# Worked Problems in Binder Design: A Minibinder Against a DsbA Family Isomerase

The target is a putative DsbA family dithiol-disulfide isomerase from Betaproteobacteria.

Target sequence: MVTNLKIDVVSDIACPWCAVGIGNLMQAIDALGIREKINLEFQPFELNPSMPVGGQDAIEHLTQKYGMDEAQVKANQANIRARAKTAGYDFHPEGRKRVYNTFNCHRLLYWALLEKGSGAQHQLKHQLLKAYFEDASDMDEINTLLNAVDRAGLDRVAAREIIQSNQYVDEVKALEREYTQAGISAVPAVIFNNQSLISGAQSVESYQNAIEKILSDSAHSS

Starting binder, 64 residues: MLRFLFRRKYRSLSDVLKSLQASFSDKKIYFPFPGNVFVRRVRSGDDVEYEVYLIDDEEPYFYF

Every structure and binding outcome below is a computed estimate, not a measurement, and would need an experiment to confirm it.

## Trial 1: M1E + Y53E + E59T

Does M1E + Y53E + E59T impair predicted binding of this binder to the target?

Result: No; predicted binding is left about where it was, and the starting design remains the incumbent. In the binder, Tyr53 on strand 3 packs on the target's Lys213, while Glu53 only grazes it. Met1 and Glu59 make marginal contacts at best, and so do their replacements. Elsewhere, the binder's Tyr61 loses its contacts with the target's Arg83 and Ala201, while Arg40 gains packing on Ile214 and Asp217, and Phe64 on Pro16. These gains may offset the losses.

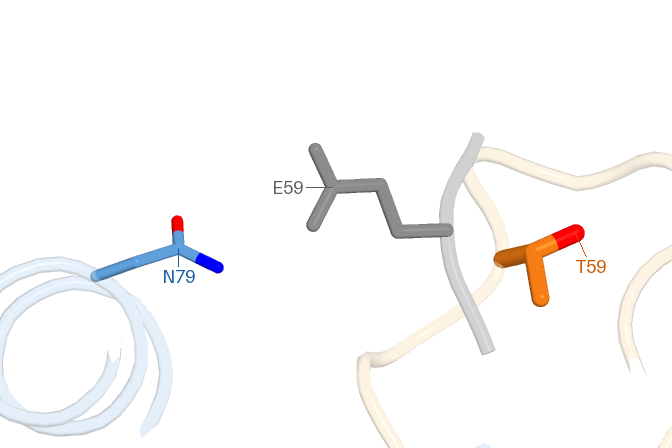
Close-up of E59T, with the old side chain gray, the new one orange and the target's Asn79 blue. Each close-up shows one of several predicted models, with close polar atoms joined by dashes; the description keeps to bonds found in a majority of the models.

## Trial 2: E59L

Weaker or stronger in predicted binding: the binder with E59L?

Result: Stronger. The mutation is carried forward, and the binder with Leu59 becomes the incumbent. Residue 59 sits in the loop near the binder's C-terminal end. Glu59 comes only marginally close to the target's Asn79, and Leu59 has no lasting contact with the target at all. The mutation swaps a charged side chain for a nonpolar one, but the contacts do not explain the gain.

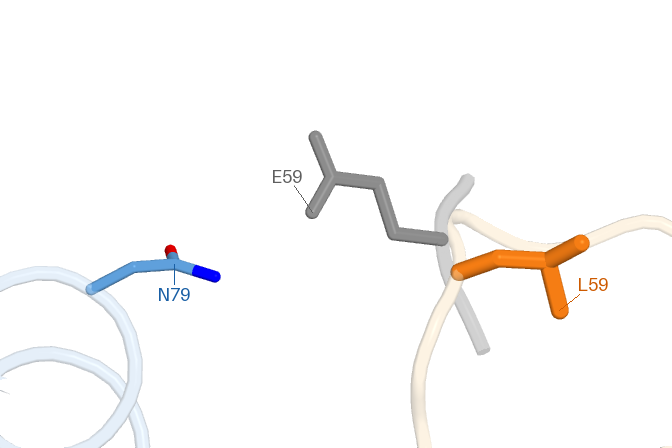
Close-up of E59L beside the target's Asn79.

## Trial 3: Q21L

If we make Q21L, do we lose predicted affinity?

Result: No, predicted affinity is kept at about the same level, and the incumbent stays. Gln21, on the binder's helix 1, hydrogen-bonds to the target's Ser185. Leu21 has no polar group in its side chain to replace that bond, and it makes only slight contact with Gly183 and Ser185. The inference is that this hydrogen bond contributes little here.

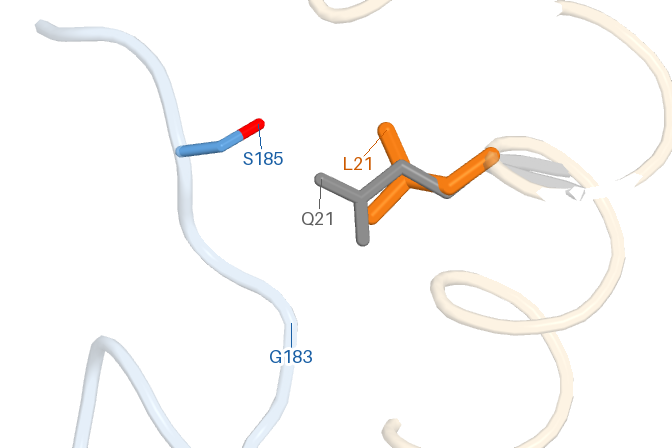
Close-up of Q21L with the target's Gly183 and Ser185.

## Trial 4: D57E

Does D57E impair predicted binding of this binder to the target?

Result: No; predicted binding is left essentially intact, and the incumbent stays. Asp57, in a binder loop, hydrogen-bonds to the target's Ser206. Glu57 has the same negative charge on a longer side chain, but it loses that bond and only grazes Gln202. As with Gln21, a single polar contact seems dispensable at this position.

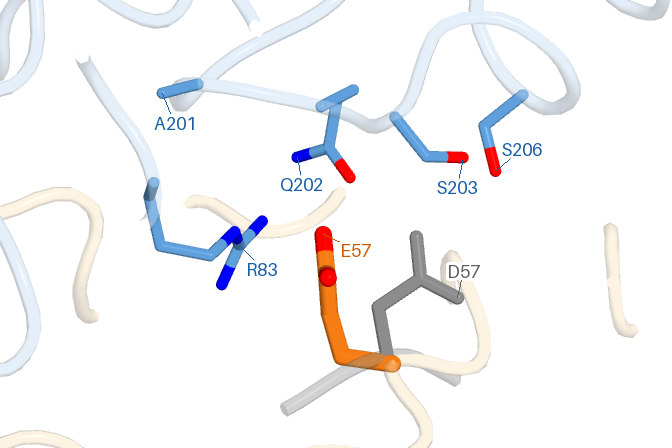
Close-up of D57E with the target's Arg83, Ala201, Gln202, Ser203 and Ser206.

## Trial 5: L2D + N36S + D57E

Weaker or stronger in predicted binding: the binder with L2D + N36S + D57E?

Result: Weaker, so the incumbent stays. On strand 1, Leu2 packs on the target's Asn209 and Lys213; Asp2 has no lasting contact. In a loop, Asn36 pairs with Ser199 backbone to backbone and hydrogen-bonds to Gln202. Ser36 keeps a backbone bond to Ser199 but loses Gln202. Glu57 touches nothing steadily. The binder's Tyr53, Tyr61 and Tyr63 also lose some packing. D57E alone costs nothing in Trial 4, so L2D, N36S or the combination is the likelier cause, but this trial cannot separate them.

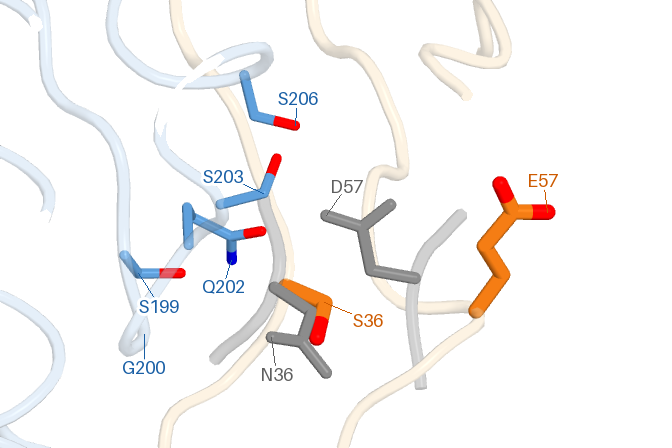
Close-up of N36S and D57E with the target's Ser199, Gly200, Gln202, Ser203 and Ser206.

## Trial 6: L17K

If we make L17K, do we lose predicted affinity?

Result: Yes, predicted affinity falls by a large margin, and the incumbent stays. Leu17, on helix 1, packs on the target's Gly183 and Leu197. With Lys17, the model no longer places the binder reliably on the target, so no new contacts can be read. A likely reason is that a charged side chain is a poor match for the nonpolar side chain of Leu197.

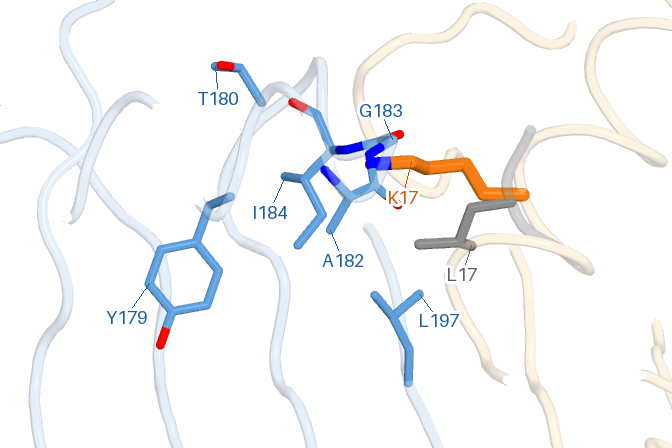
Close-up of L17K, the variant laid onto the earlier design's pose, with the target's Tyr179, Thr180, Ala182, Gly183, Ile184 and Leu197.

## Trial 7: F33Q + G35Q + N36Y

Does F33Q + G35Q + N36Y impair predicted binding of this binder to the target?

Result: Yes, predicted binding is impaired, and the incumbent stays. All three residues lie in one binder loop. Position 33 has no steady contact before or after. Gly35 only grazes the target's Ser199, whereas Gln35 forms a backbone hydrogen bond to it. Asn36 gives up its bonds to Ser199 and Gln202, and Tyr36 packs on Gln202 instead. Farther along, the binder's Tyr63 loses Pro16, Trp17 and its backbone pairing with Val187. Those losses may contribute, but no single mutation can be blamed.

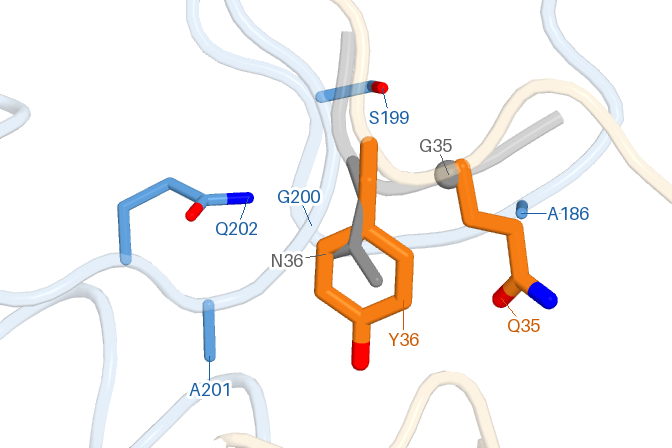
Close-up of N36Y and G35Q with the target's Ala186, Ser199, Gly200, Ala201 and Gln202.

## Trial 8: L13I + L17T + F38L

Weaker or stronger in predicted binding: the binder with L13I + L17T + F38L?

Result: Weaker, by a large margin, so the incumbent stays. On helix 1, Leu13 packs on the target's Gln195 and Leu197, and Leu17 on Gly183 and Leu197. On strand 2, Phe38 packs on Ile198, Ala210, Lys213 and Ile214. The model gives no dependable placement for the variant, so its contacts are unknown. Thr17 is smaller and more polar than leucine, which may hurt, but the three mutations are not separated.

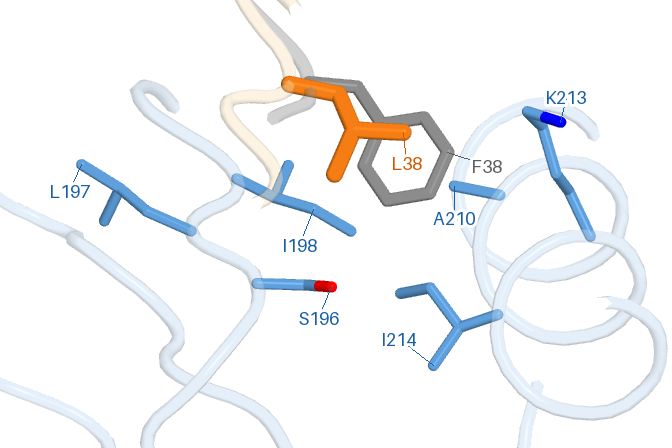
Close-up of F38L with the target's Ser196, Leu197, Ile198, Ala210, Lys213 and Ile214.

## Trial 9: G35A + E58V + Y63F

If we make G35A + E58V + Y63F, do we lose predicted affinity?

Result: No, predicted affinity is kept at about the same level, and the incumbent stays. Residue 35 grazes the target's Ser199 with either side chain. Glu58 has no steady contact, while Val58 packs on Gln202. Tyr63 packs on Cys15, Pro16, Trp17, Leu47 and Tyr66 and pairs with the backbone of Val187; Phe63 packs only on Met68. The new contact at Val58 may compensate in part, but the contacts do not fully explain why so much can be lost at no predicted cost.

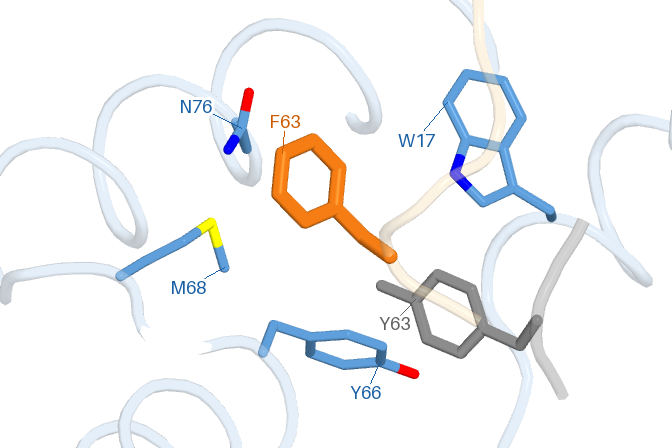
Close-up of Y63F, the old binder laid onto the new pose, with the target's Trp17, Tyr66, Met68 and Asn76.

## Trial 10: Y63W

Does Y63W impair predicted binding of this binder to the target?

Result: No; predicted binding is left about the same, and the incumbent stays. Trp63 still packs on the target's Cys15, Pro16, Leu47 and Tyr66 and adds Leu62. It loses Trp17 and the backbone pairing with Val187. A second large aromatic side chain probably does much the same job as tyrosine in this loop.

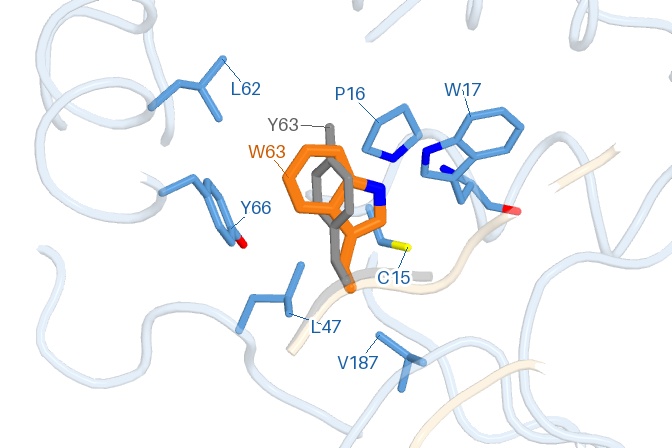
Close-up of Y63W with the target's Cys15, Pro16, Trp17, Leu47, Leu62, Tyr66 and Val187.

## Trial 11: L2F + G35P + V37Y

Weaker or stronger in predicted binding: the binder with L2F + G35P + V37Y?

Result: Stronger. All three mutations are carried forward into a new incumbent. Leu2 packs on the target's Asn209 and Lys213; Phe2 keeps both and adds Ser206 and Ala210. On strand 2, Tyr37 keeps valine's backbone pairing with Ser199 and adds packing on Leu197 and Ser199. Pro35 has no steady contact, and the binder's Pro34 and Asn36 lose backbone bonds to Ser199. The larger aromatic side chains at 2 and 37 may outweigh those losses, though the trial does not divide the credit.

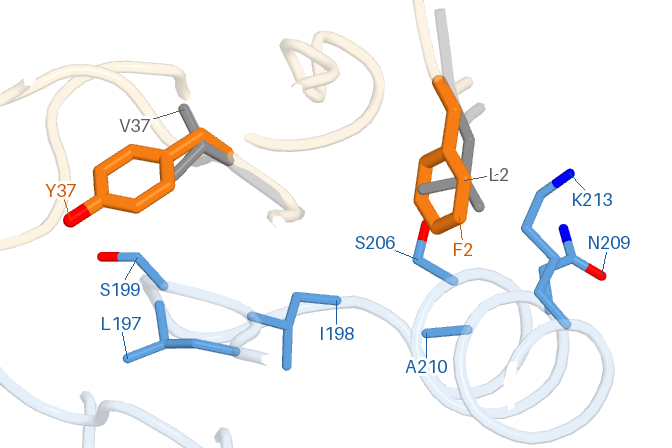
Close-up of L2F and V37Y with the target's Leu197, Ile198, Ser199, Ser206, Asn209, Ala210 and Lys213.

## Trial 12: L17H + R40N + V42F

If we make L17H + R40N + V42F, do we lose predicted affinity?

Result: Yes, predicted affinity falls by a large margin, and the incumbent stays. His17 hydrogen-bonds to the backbone of the target's Gly183 but loses leucine's packing on Leu197. On strand 2, Arg40 packs on Lys213 and forms a salt bridge with Asp217. Asn40, which is uncharged, cannot form that salt bridge and hydrogen-bonds to Ser196 instead. Residue 42 makes only marginal contact either way. The binder's Ser14 also loses Ala182. Any of these losses may matter; the trial does not rank them.

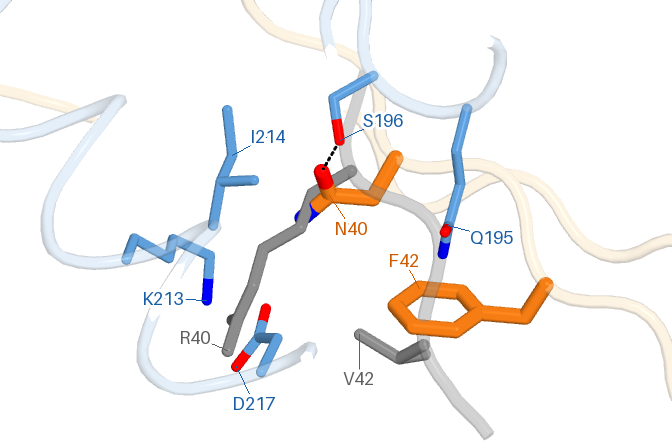
Close-up of R40N and V42F with the target's Gln195, Ser196, Lys213, Ile214 and Asp217.

## Trial 13: E58S + Y61S + F64H

Does E58S + Y61S + F64H impair predicted binding of this binder to the target?

Result: No, it improves predicted binding, and all three mutations join the incumbent. Glu58 gives up a salt bridge with the target's Arg83, and Ser58 hydrogen-bonds to Gln202. Tyr61 has no steady contact, while Ser61 packs on Trp17 and bonds to the backbone of Ala201. Phe64 packs on Tyr66; His64 packs on Cys15, Trp17, Leu47 and Val187. Nearby, the binder's Leu59 now packs on Ala201 and pairs with its backbone. The wider set of contacts probably helps, but the credit is shared.

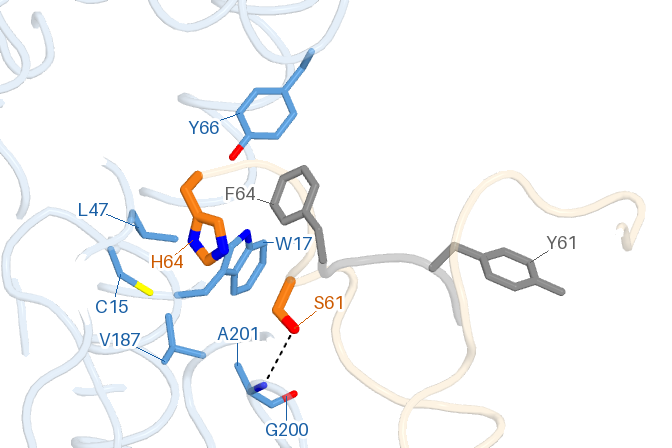
Close-up of F64H and Y61S, the old binder laid onto the new pose, with the target's Cys15, Trp17, Leu47, Tyr66, Val187, Gly200 and Ala201.

## Trial 14: Y10L + L17I + P60S

Weaker or stronger in predicted binding: the binder with Y10L + L17I + P60S?

Result: Weaker, by a large margin, so the incumbent stays. Residue 10, in a loop, has no steady contact with the target before or after. Ile17 keeps leucine's packing on the target's Gly183 and Leu197. Pro60 packs on Trp17 and makes a backbone hydrogen bond to it; Ser60 does neither. That loss may contribute, but the three mutations are not separated here.

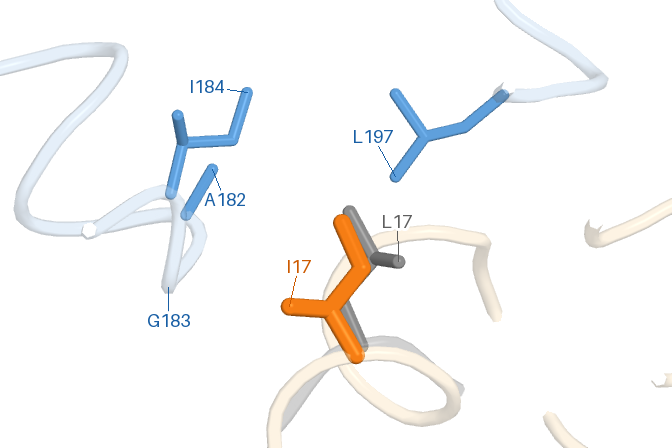
Close-up of L17I with the target's Ala182, Gly183, Ile184 and Leu197.

## Trial 15: Y10L

If we make Y10L, do we lose predicted affinity?

Result: Yes, predicted affinity falls by a large margin, and the incumbent stays. Neither Tyr10 nor Leu10 steadily touches the target. Elsewhere, the binder's Phe2 loses Ile198, and Leu13 loses Gln195 and Ser196. Tyr10 may support the binder's own fold, but the contacts cannot show this. Y10L alone is enough to produce a large predicted fall, so Trial 14 says little about L17I or P60S.

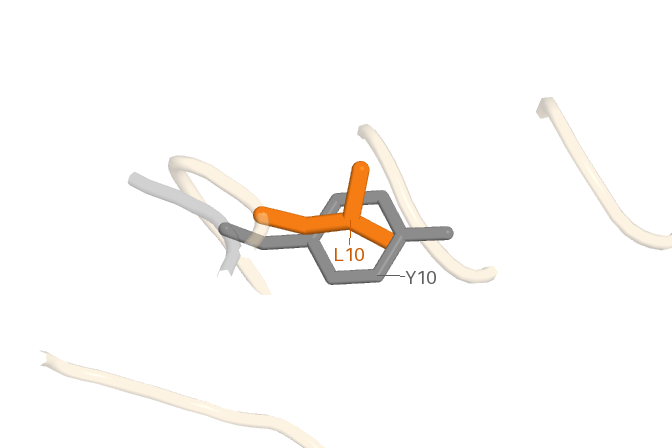
Close-up of Y10L, where no target residue is close enough to be drawn.

## Trial 16: F38H + R40K + Y50L

Does F38H + R40K + Y50L impair predicted binding of this binder to the target?

Result: Yes, predicted binding is impaired by a large margin, and the incumbent stays. Phe38 packs on the target's Ile198, Ala210, Lys213 and Ile214, and Arg40 holds its salt bridge with Asp217. Tyr50, on strand 3, only grazes Gln195. The variant has no trustworthy modelled placement, so its contacts cannot be compared. His38 is more polar than phenylalanine, which may suit this nonpolar patch poorly, but the mutations are not separated.

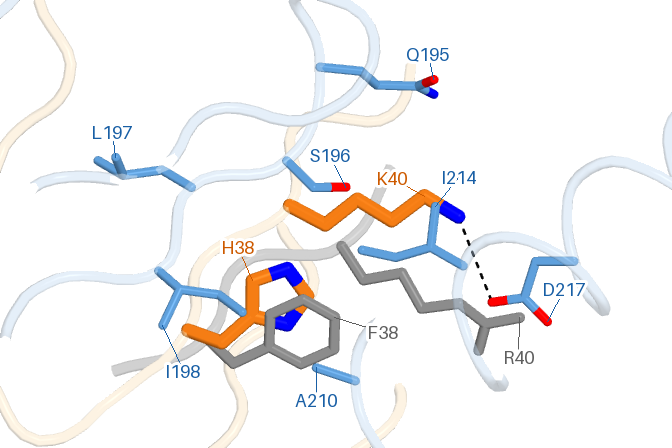
Close-up of F38H and R40K with the target's Gln195, Ser196, Leu197, Ile198, Ala210, Ile214 and Asp217.

## Trial 17: F38L

Weaker or stronger in predicted binding: the binder with F38L?

Result: Neither; the two are about level, and the incumbent stays. Leu38 keeps packing on the target's Ala210 but loses Ile198, Lys213 and Ile214. A nonpolar side chain may be enough here even without the ring. This also makes F38L a less likely cause of the fall in Trial 8, although that trial used an earlier incumbent.

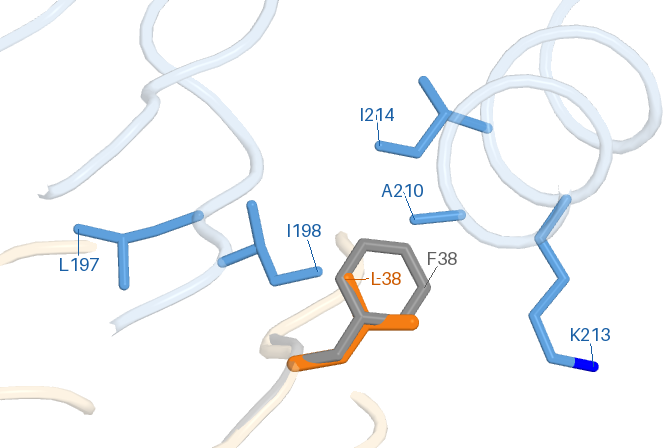
Close-up of F38L with the target's Leu197, Ile198, Ala210, Lys213 and Ile214.

## The Final Design

The best design is the incumbent from Trial 13, which carries E59L, L2F + G35P + V37Y and E58S + Y61S + F64H. Its predicted binding is far stronger than that of the starting design.

Final binder: MFRFLFRRKYRSLSDVLKSLQASFSDKKIYFPFPPNYFVRRVRSGDDVEYEVYLIDDSLPSFYH

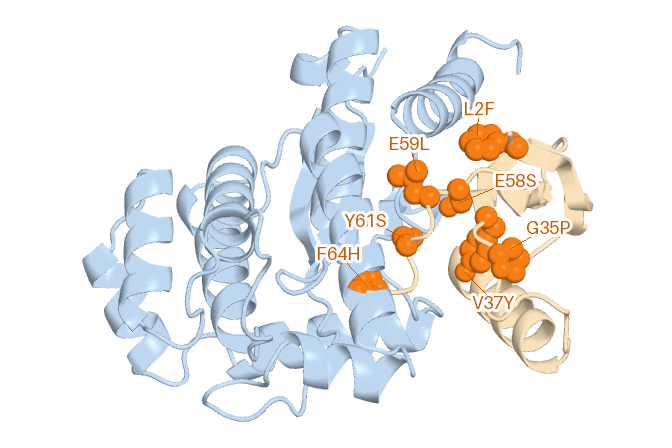
The whole final complex, target pale blue and binder pale orange, with the side chains that differ from the start shown as orange spheres.

## What This Target Wants From a Binder

The predictions favor a nonpolar helix face against the target's Gly183 and Leu197. Leucine at position 17 is the safest choice: lysine alone is very costly, and threonine and histidine appear only in sets that fail badly. Isoleucine keeps the contacts but is never tested alone.

On the strands, position 38 favors a nonpolar side chain, and leucine does about as well as phenylalanine. Phenylalanine at 2 and tyrosine at 37 arrive together in a stronger design, while aspartate at 2 belongs to a weaker set. Arginine at 40 faces Asp217 and is best kept, since both sets that replace it fall sharply, though neither isolates it.

In the C-terminal loop, leucine at 59 helps on its own. Serines at 58 and 61 and histidine at 64 help as a group around Trp17, Gln202 and Ala201. Position 63 accepts tyrosine or tryptophan, and phenylalanine within a set.

The predictions advise against putting a charge at 17 or replacing Tyr10, even though Tyr10 does not touch the target. Asn36 also deserves caution, because both sets that change it are weaker. Lone polar contacts, such as those of Gln21 and Asp57, appear to matter less.